# Mutating a minibinder against a Hoeflea Hpt domain

The target is an Hpt domain-containing protein from Hoeflea, and the sequence used here may be just one domain of it.

Target sequence: MASQPKSVDKLDQLPDEAQNRIAQLRLLFVARCKENLIQIRQVLDDRAAANGPMTQDPSLIKLAHSLAGASAIFGYKDLGRTAFKLESTLREVNYPEADFTQAVEDLIEQLTALD

The site is mostly helical. It includes nonpolar residues such as Leu25, Phe29, Ile73 and Phe74, a small-residue patch at Gly69 and Ala70, the charged Arg21, Arg32 and Glu87, and a loop carrying Leu11 and Leu14.

Starting binder, a three-helix design of 70 residues: DEEEEYSEDMDKELKKAIKTVKKRVSDDKELIEQVEEIEELYEDAKKKGKKIAKLLADKFKSNLEHAKAN

The two are predicted to dock like this:
């Protein structure tokens, strides 16, 4: 299911220039999210092949931290919540692998459905 | 002052929320630039009129309230 904000605001009352600028920024965010999906899948491949999950965790923390922060301003609340959960899990000392797997799969679903 | 729906409290709350997002994405050049463009859009709206500024503040407040609830 796509994680897309539903507008209940009257943003269509804004000048066309402002509406276009907001729409363009949203599309740039979505394009970045699709690149993040590729990055996450690469990290998972590297994690499976490497000497342990901790060498890749800092890059995932940074990615999740940025997505959680920026998703809110564009209204992608489910994406933001999911990214925050992954970040929080990765910051736990000795986090359970099952918690990591669930959090990253949930984030992949949100990113995959994004349009 | 014809528009009474827009308040100084609403402006302060939105600016605080934008500052929080900027801190969170501060080391990400692409995202910080996007947040800064949103901030510029809001400041420009304030120059054009309180009605336009309120529309943007309501939109971003709604977005940020959902994020903060978690």
């Amino acid at each position: 299911m796509a994680s897309q904000p539903k507008s209940v605001d009257k943003l269509d009352q804004l000048p066309d220039e402002a509406q276009n600028r907001i729409a363009q920024l949203r599309l740039l965010f979505v394009a970045r999210c699709k690149e993040n999906l590729i990055q996450i899948r690469q990290v998972l491949d590297d994690r499976a092949a490497a000497n342990g999950p901790m060498t890749q965790d800092p890059s995932l923390i940074k990615l999740a931290h940025s997505l959680a922060g920026a998703s809110a301003i564009f209204g992608y609340k489910d994406l933001g919540r999911t990214a925050f959960k992954l970040e929080s899990t990765l910051r736990e000392v000795n986090y359970p692998e099952a918690d990591f797997t669930q959090a990253v799969e949930d984030l992949i679903e949100q990113l995959t459905a994004l349009d | 002052d014809e528009e009474e729906e827009y308040s100084e409290d609403m402006d302060k709350e939105l600016k605080k929320a934008i500052k929080t997002v900027k801190k969170r994405v501060s080391d990400d050049k692409e995202l910080i630039e996007q947040v800064e463009e949103i901030e510029e859009l809001y400041e420009d709206a304030k120059k054009k009129g309180k009605k336009i500024a309120k529309l943007l503040a309501d939109k971003f407040k709604s977005n940020l309230e959902h994020a903060k609830a978690n």

Every structure and change in binding described here is computed, and none is measured. Each mutant is a variant of the binder, made from the running best and compared with it.

1. p.Asn63Arg is likely an improvement. This helix 3 position keeps its hydrogen bond to the backbone of target Ile73 and its contact with Gly75, and now also lies against Ile73 and Phe74. Arginine's long aliphatic stem plausibly covers nonpolar surface that asparagine cannot reach. The mutant becomes the running best.

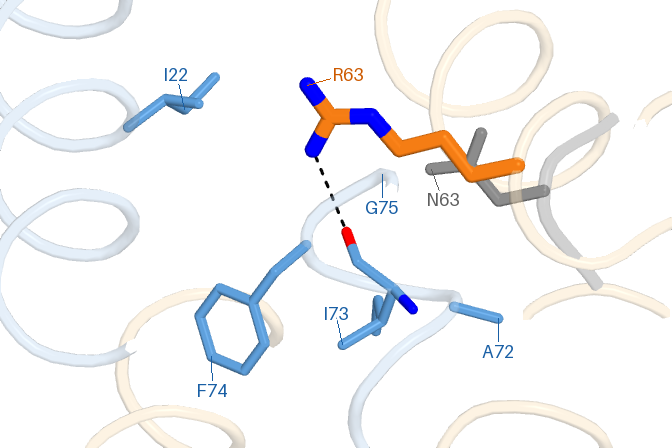
p.Asn63Arg beside target Ile73, Phe74 and Gly75, with the old side chain gray, the new one orange and target residues blue. The close-ups each come from a single predicted structure, whose polar contacts are dashed; the description keeps to bonds found in a majority of the models.

2. Under p.Val21Gln/p.Arg24Tyr, predicted affinity moves sharply downward, and no reliable complex emerges. In helix 1 of the running best, Val21 touches target Ala70, while Arg24 rests on His65 and Gly69 and forms a salt bridge with Glu87. Tyrosine cannot supply that charge, though either mutation could be responsible.

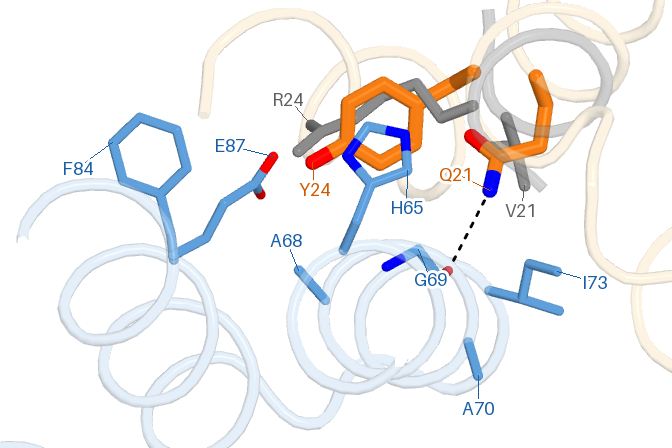
p.Val21Gln/p.Arg24Tyr with target His65, Gly69, Ala70 and Glu87.

3. Against the target, the p.Leu64His form is predicted to perform far worse than the running best. Leu64, in helix 3, sits against target Ile73, and with histidine the binder has no dependable placement. A polar ring probably suits this greasy contact poorly.

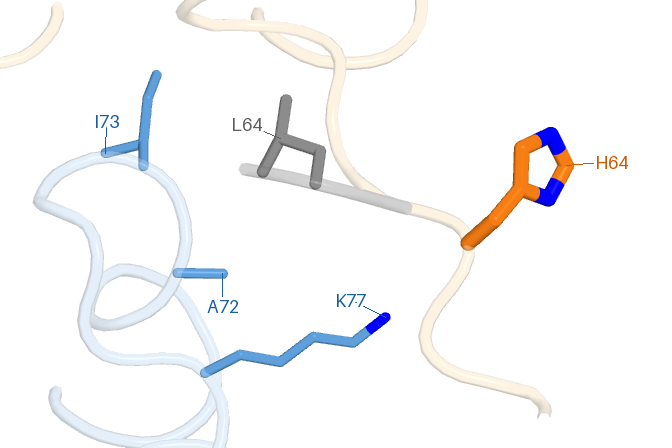
p.Leu64His, laid onto the earlier design's pose, near target Ala72, Ile73 and Lys77.

4. p.Glu30Thr/p.Ala69Ile is likely a step forward. In helix 2, Thr30 trades a salt bridge with target Arg32 for packing against it. Ile69, in the binder's tail, grazes target Ala68 and Gly69, where alanine had no lasting contact. The credit cannot be divided, and both mutations are carried forward.

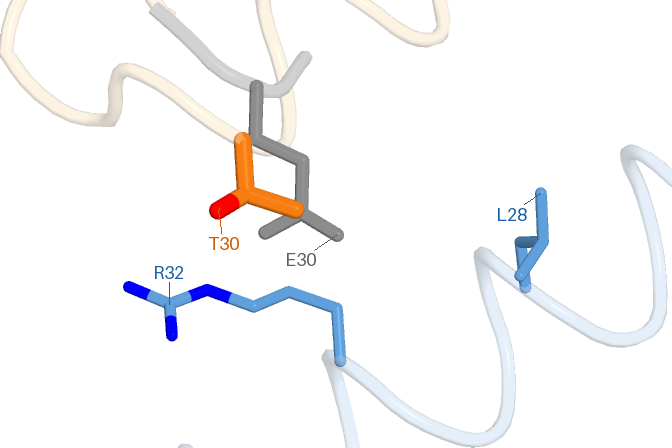
p.Glu30Thr with target Leu28 and Arg32.

5. Under p.Asp27His, modelled affinity hardly moves. This loop position goes from brushing target Lys62 to resting against it, while binder Val25 and Lys59 lose their contacts with target Gly69 and Leu11. The changes may offset each other, and Asp27 stays.

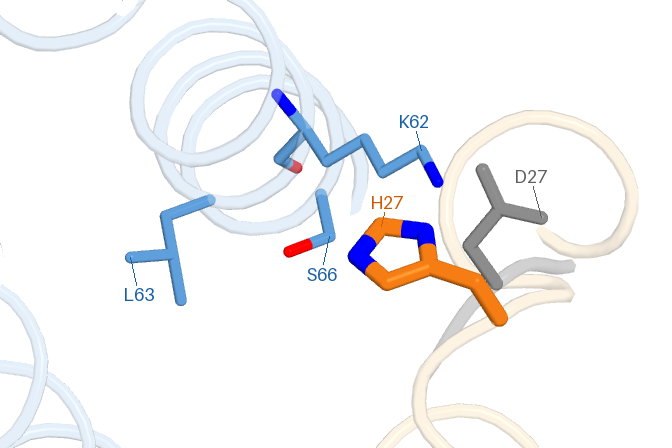
p.Asp27His near target Lys62, Leu63 and Ser66.

6. The p.Arg24Asn/p.Lys59Met/p.Arg63Val form is expected to perform far worse than the running best, and its position on the target is uncertain. Asn24 lacks the charge to pair with target Glu87, and Val63 lacks arginine's reach across Ile73 to Gly75. Met59 replaces a lysine that touched target Leu11. No single mutation can be blamed.

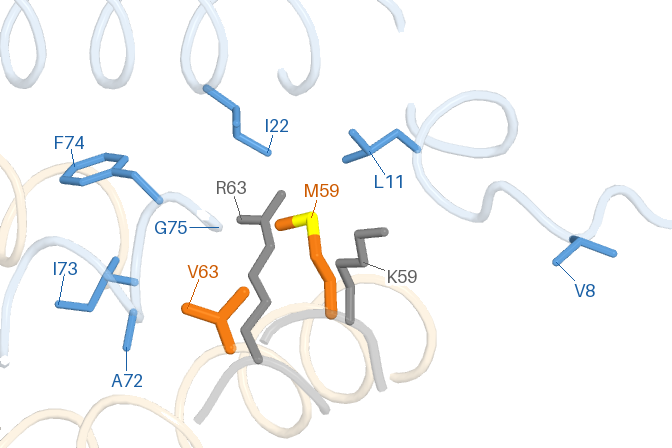
p.Lys59Met and p.Arg63Val with target Leu11, Ile73, Phe74 and Gly75.

7. p.Val21His is likely a major setback, leaving no credible bound structure. Val21 only skims target Gly69 and Ala70, so there is little direct contact to lose. Both histidine and the earlier glutamine are larger and more polar, which suggests a tight spot that needs a small nonpolar residue.

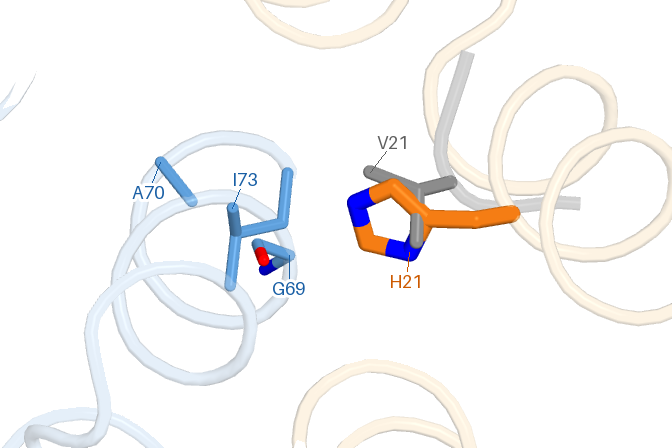
p.Val21His facing target Gly69, Ala70 and Ile73.

8. Under p.Glu2Tyr/p.Val25Met, computed affinity falls steeply. Position 2 has no stable target contact in either form. Val25, in helix 1, fits against target Ser66, Gly69 and Ala70, whereas methionine exchanges Ala70 for His65. The binder shifts, and its Arg24 stops packing against His65 and Gly69. Methionine may be too long here, though it is not tested alone.

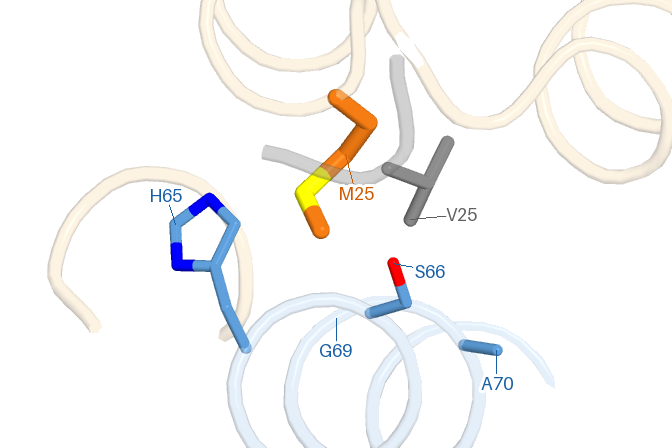
p.Val25Met against target His65, Ser66, Gly69 and Ala70.

9. The p.Leu56Tyr form is predicted to perform worse than the running best. Leu56, in helix 3, meets Leu14 in the target's loop, but tyrosine meets Ile22 instead. Binder Leu41 also loses touch with target Ala18. The bulky ring seems to fit this corner less well, and leucine is retained.

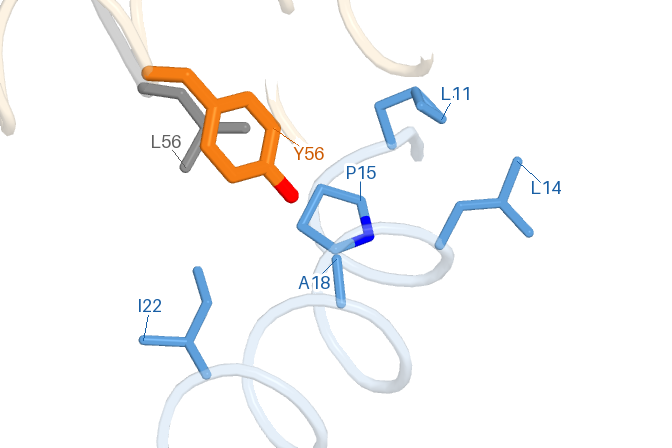
p.Leu56Tyr among target Leu14, Ala18 and Ile22.

10. p.Thr30Gln/p.Glu37Asp/p.Leu41Gln is likely a large step backward. Along helix 2, Gln30 only brushes target Leu28 and Arg32, while Asp37 preserves the salt bridge with Arg21. Leu41 covers target Ala18, Arg21 and Ile22, but glutamine keeps only Arg21. Lost nonpolar packing is a plausible cause, although the mutations are not separated.

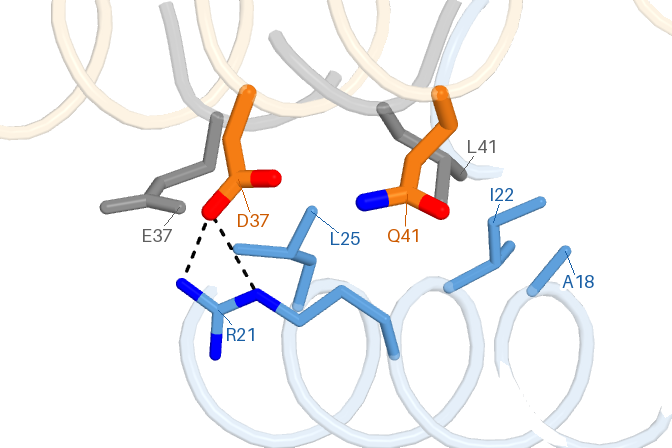
p.Glu37Asp and p.Leu41Gln with target Ala18, Arg21, Ile22 and Leu25.

11. Under p.Val25Gly/p.Glu37Gln/p.Leu41Gln, predicted affinity drops heavily, and the model settles on no trustworthy arrangement. Glycine removes the side chain that meets target Ser66, Gly69 and Ala70, and it tends to destabilize helices. Gln37 gives up the charge facing target Arg21, and Gln41 again puts a polar group near Ile22. Any of these could contribute.

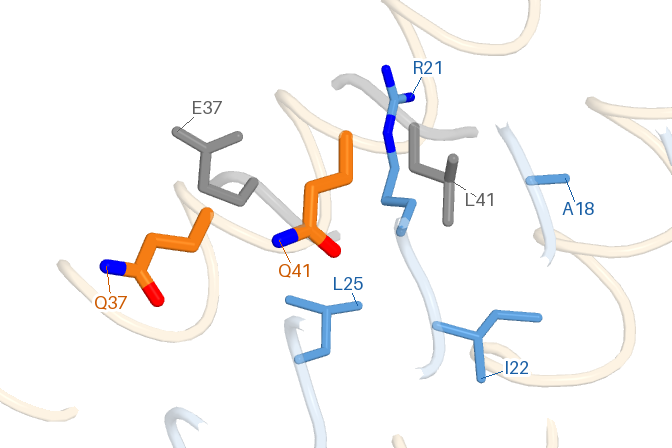
p.Glu37Gln and p.Leu41Gln with target Ala18, Arg21, Ile22 and Leu25.

12. The p.Leu55Asp/p.Leu56Val form is modelled as performing far worse than the running best. Both leucines lean on target Leu14, and Leu55 also reaches Gln13. Neither shorter replacement holds a contact, and binder Lys59 loses target Leu11. Helix 3 appears to need nonpolar side chains long enough to reach this loop.

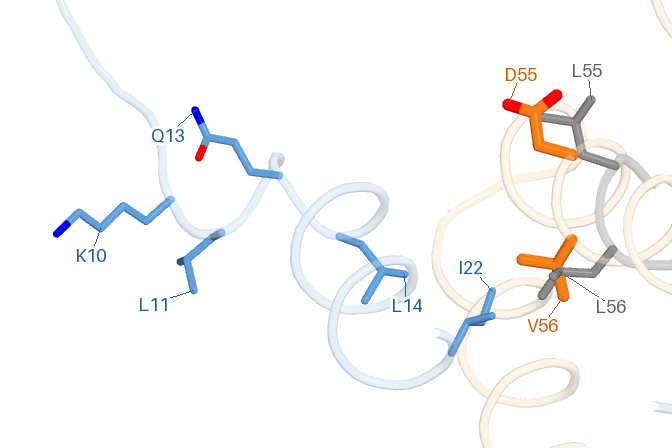
p.Leu55Asp/p.Leu56Val beside target Leu11, Gln13 and Leu14.

13. p.Ile38Val/p.Lys48Glu/p.Leu64Phe is likely a severe setback, with no convincing complex. Valine shortens a helix 2 side chain that spans target Leu25, Ile73 and Phe74. Glu48 brings a like charge near target Glu17, and Phe64 puts a ring where leucine meets Ile73. Their individual effects are unknown.

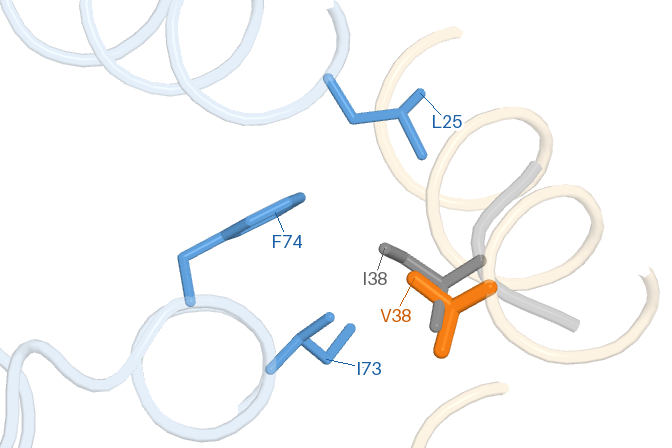
p.Ile38Val with target Leu25, Ile73 and Phe74.

14. Under p.Leu31Phe/p.Leu64Ile, predicted affinity moves upward. Phe31, in helix 2, keeps leucine's contacts with target Phe29, Arg32, Ser66 and Ala70 and adds Leu67, perhaps filling the space more fully. Ile64 still meets target Ile73, consistent with an aliphatic preference there. Neither is tested alone, and both join the running best.

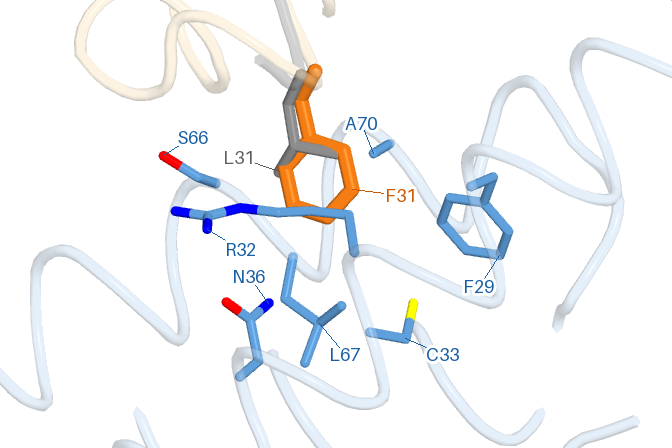
p.Leu31Phe among target Phe29, Arg32, Ser66, Leu67 and Ala70.

15. The p.Ile18Leu/p.Phe31Ala/p.Lys59Tyr form is expected to perform far worse than the running best. Ala31 loses target Phe29 and Leu67 and only grazes Arg32, Ser66 and Ala70. Leu18 gives up a faint contact with target Ile73, while Tyr59 keeps Leu11 and adds Ile22. The space left by the missing ring is the leading suspect, though unproven.

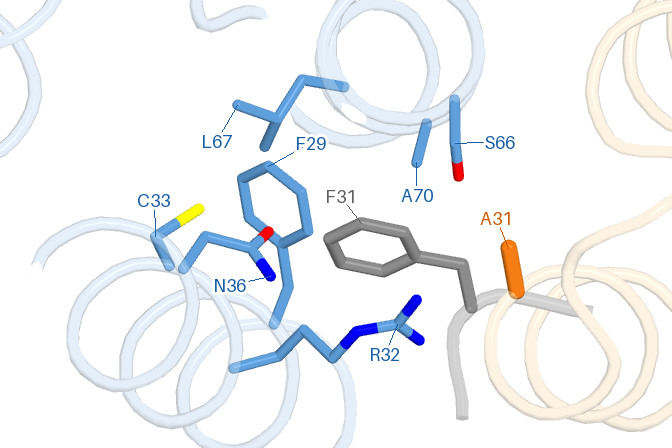
p.Phe31Ala among target Phe29, Arg32, Ser66, Leu67 and Ala70.

16. p.Glu2Asp/p.Gln34Leu/p.Lys59Val is likely an improvement. In helix 2, Leu34 gives up glutamine's hydrogen bond to the backbone of target Leu28 but still nestles against Leu28, Phe29 and Phe74, oily surroundings that should suit it. Val59 keeps the contact with target Leu11, and Asp2 makes no lasting contact. The gain belongs to the set, which is carried forward.

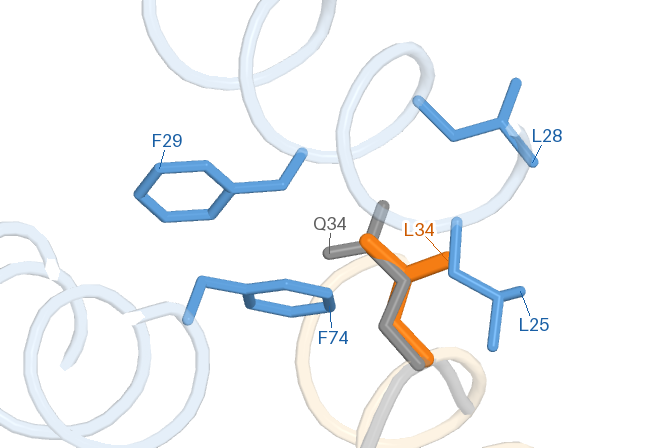
p.Gln34Leu with target Leu25, Leu28, Phe29 and Phe74.

17. Under p.Asp27Gly, computed affinity is essentially unchanged. A glancing contact with target Lys62 disappears. Since histidine is also neutral here, this loop side chain probably contributes little. The running best keeps Asp27.

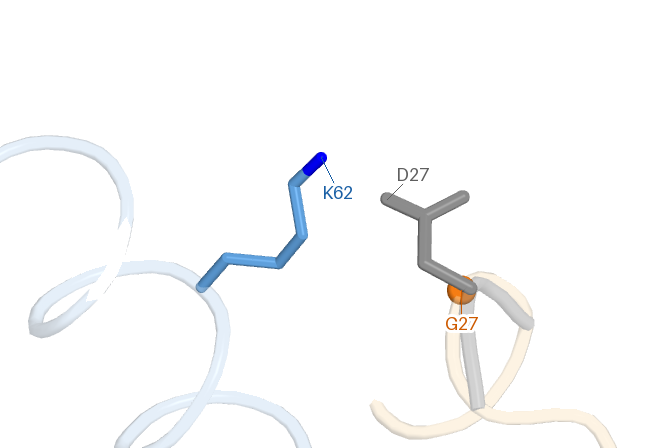
p.Asp27Gly near target Lys62.

18. The p.Asp44Glu form is predicted to perform on a par with the running best. Neither acid at this helix 2 position holds a target contact. Binder Glu40 gains a salt bridge with target Arg21, to no evident benefit, and the mutation is not kept.

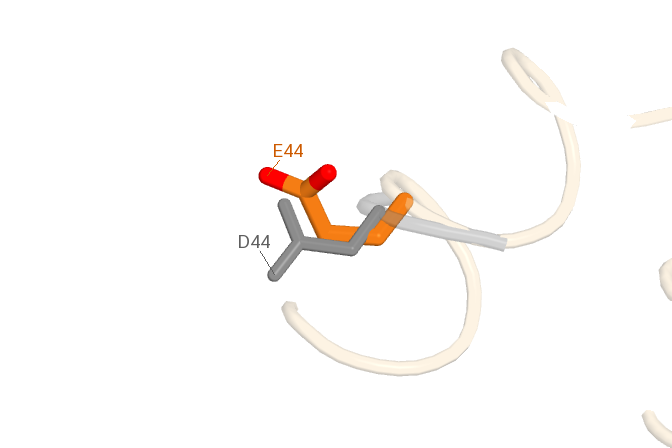
p.Asp44Glu, with no target residue close enough to be drawn.

The best design overall is mutant 16, which carries p.Glu2Asp/p.Glu30Thr/p.Leu31Phe/p.Gln34Leu/p.Lys59Val/p.Asn63Arg/p.Leu64Ile/p.Ala69Ile. It is predicted to bind far better than the starting design, and its interface is modelled with confidence.

Final sequence: DDEEEYSEDMDKELKKAIKTVKKRVSDDKTFIELVEEIEELYEDAKKKGKKIAKLLADVFKSRIEHAKIN

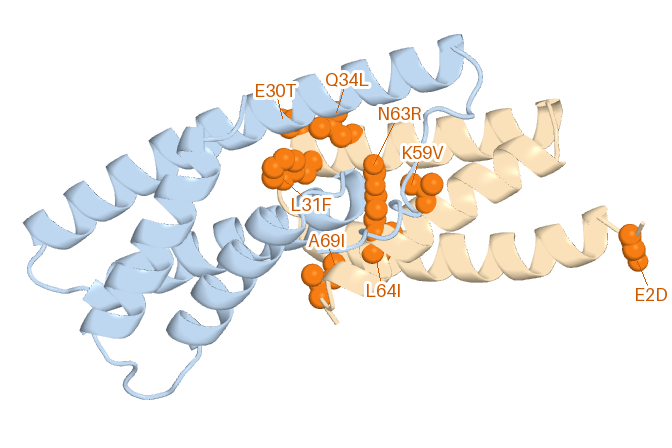
The whole final complex, with the target pale blue, the binder pale orange and side chains that differ from the start as orange spheres.

So what does this target want? The predictions favor a nonpolar middle on binder helix 2: a large ring at 31 against target Phe29 and Leu67, leucine at 34 against Leu28 and Phe74, isoleucine at 38 against Leu25 and Ile73, and leucine at 41 against Ile22. On helix 3, they favor leucines at 55 and 56 for target Leu14, a long arginine at 63 beside Phe74, and an aliphatic residue at 64 for Ile73. On helix 1, compact valines at 21 and 25 suit the target's Gly69 and Ala70 patch.

Around this core, the favored design pairs binder Arg24 with target Glu87, and binder Asp28 and Glu37 with target Arg32 and Arg21. Binder positions 27 and 44 look tolerant of the changes tried.

The predictions argue against larger polar residues at binder position 21, rings at 56 or 64, replacing Arg24, and shrinking the nonpolar contacts or making them polar. Many of these preferences come from combined mutations, so the firmest evidence is at positions 21, 56, 63 and 64, where single mutations change the predicted binding.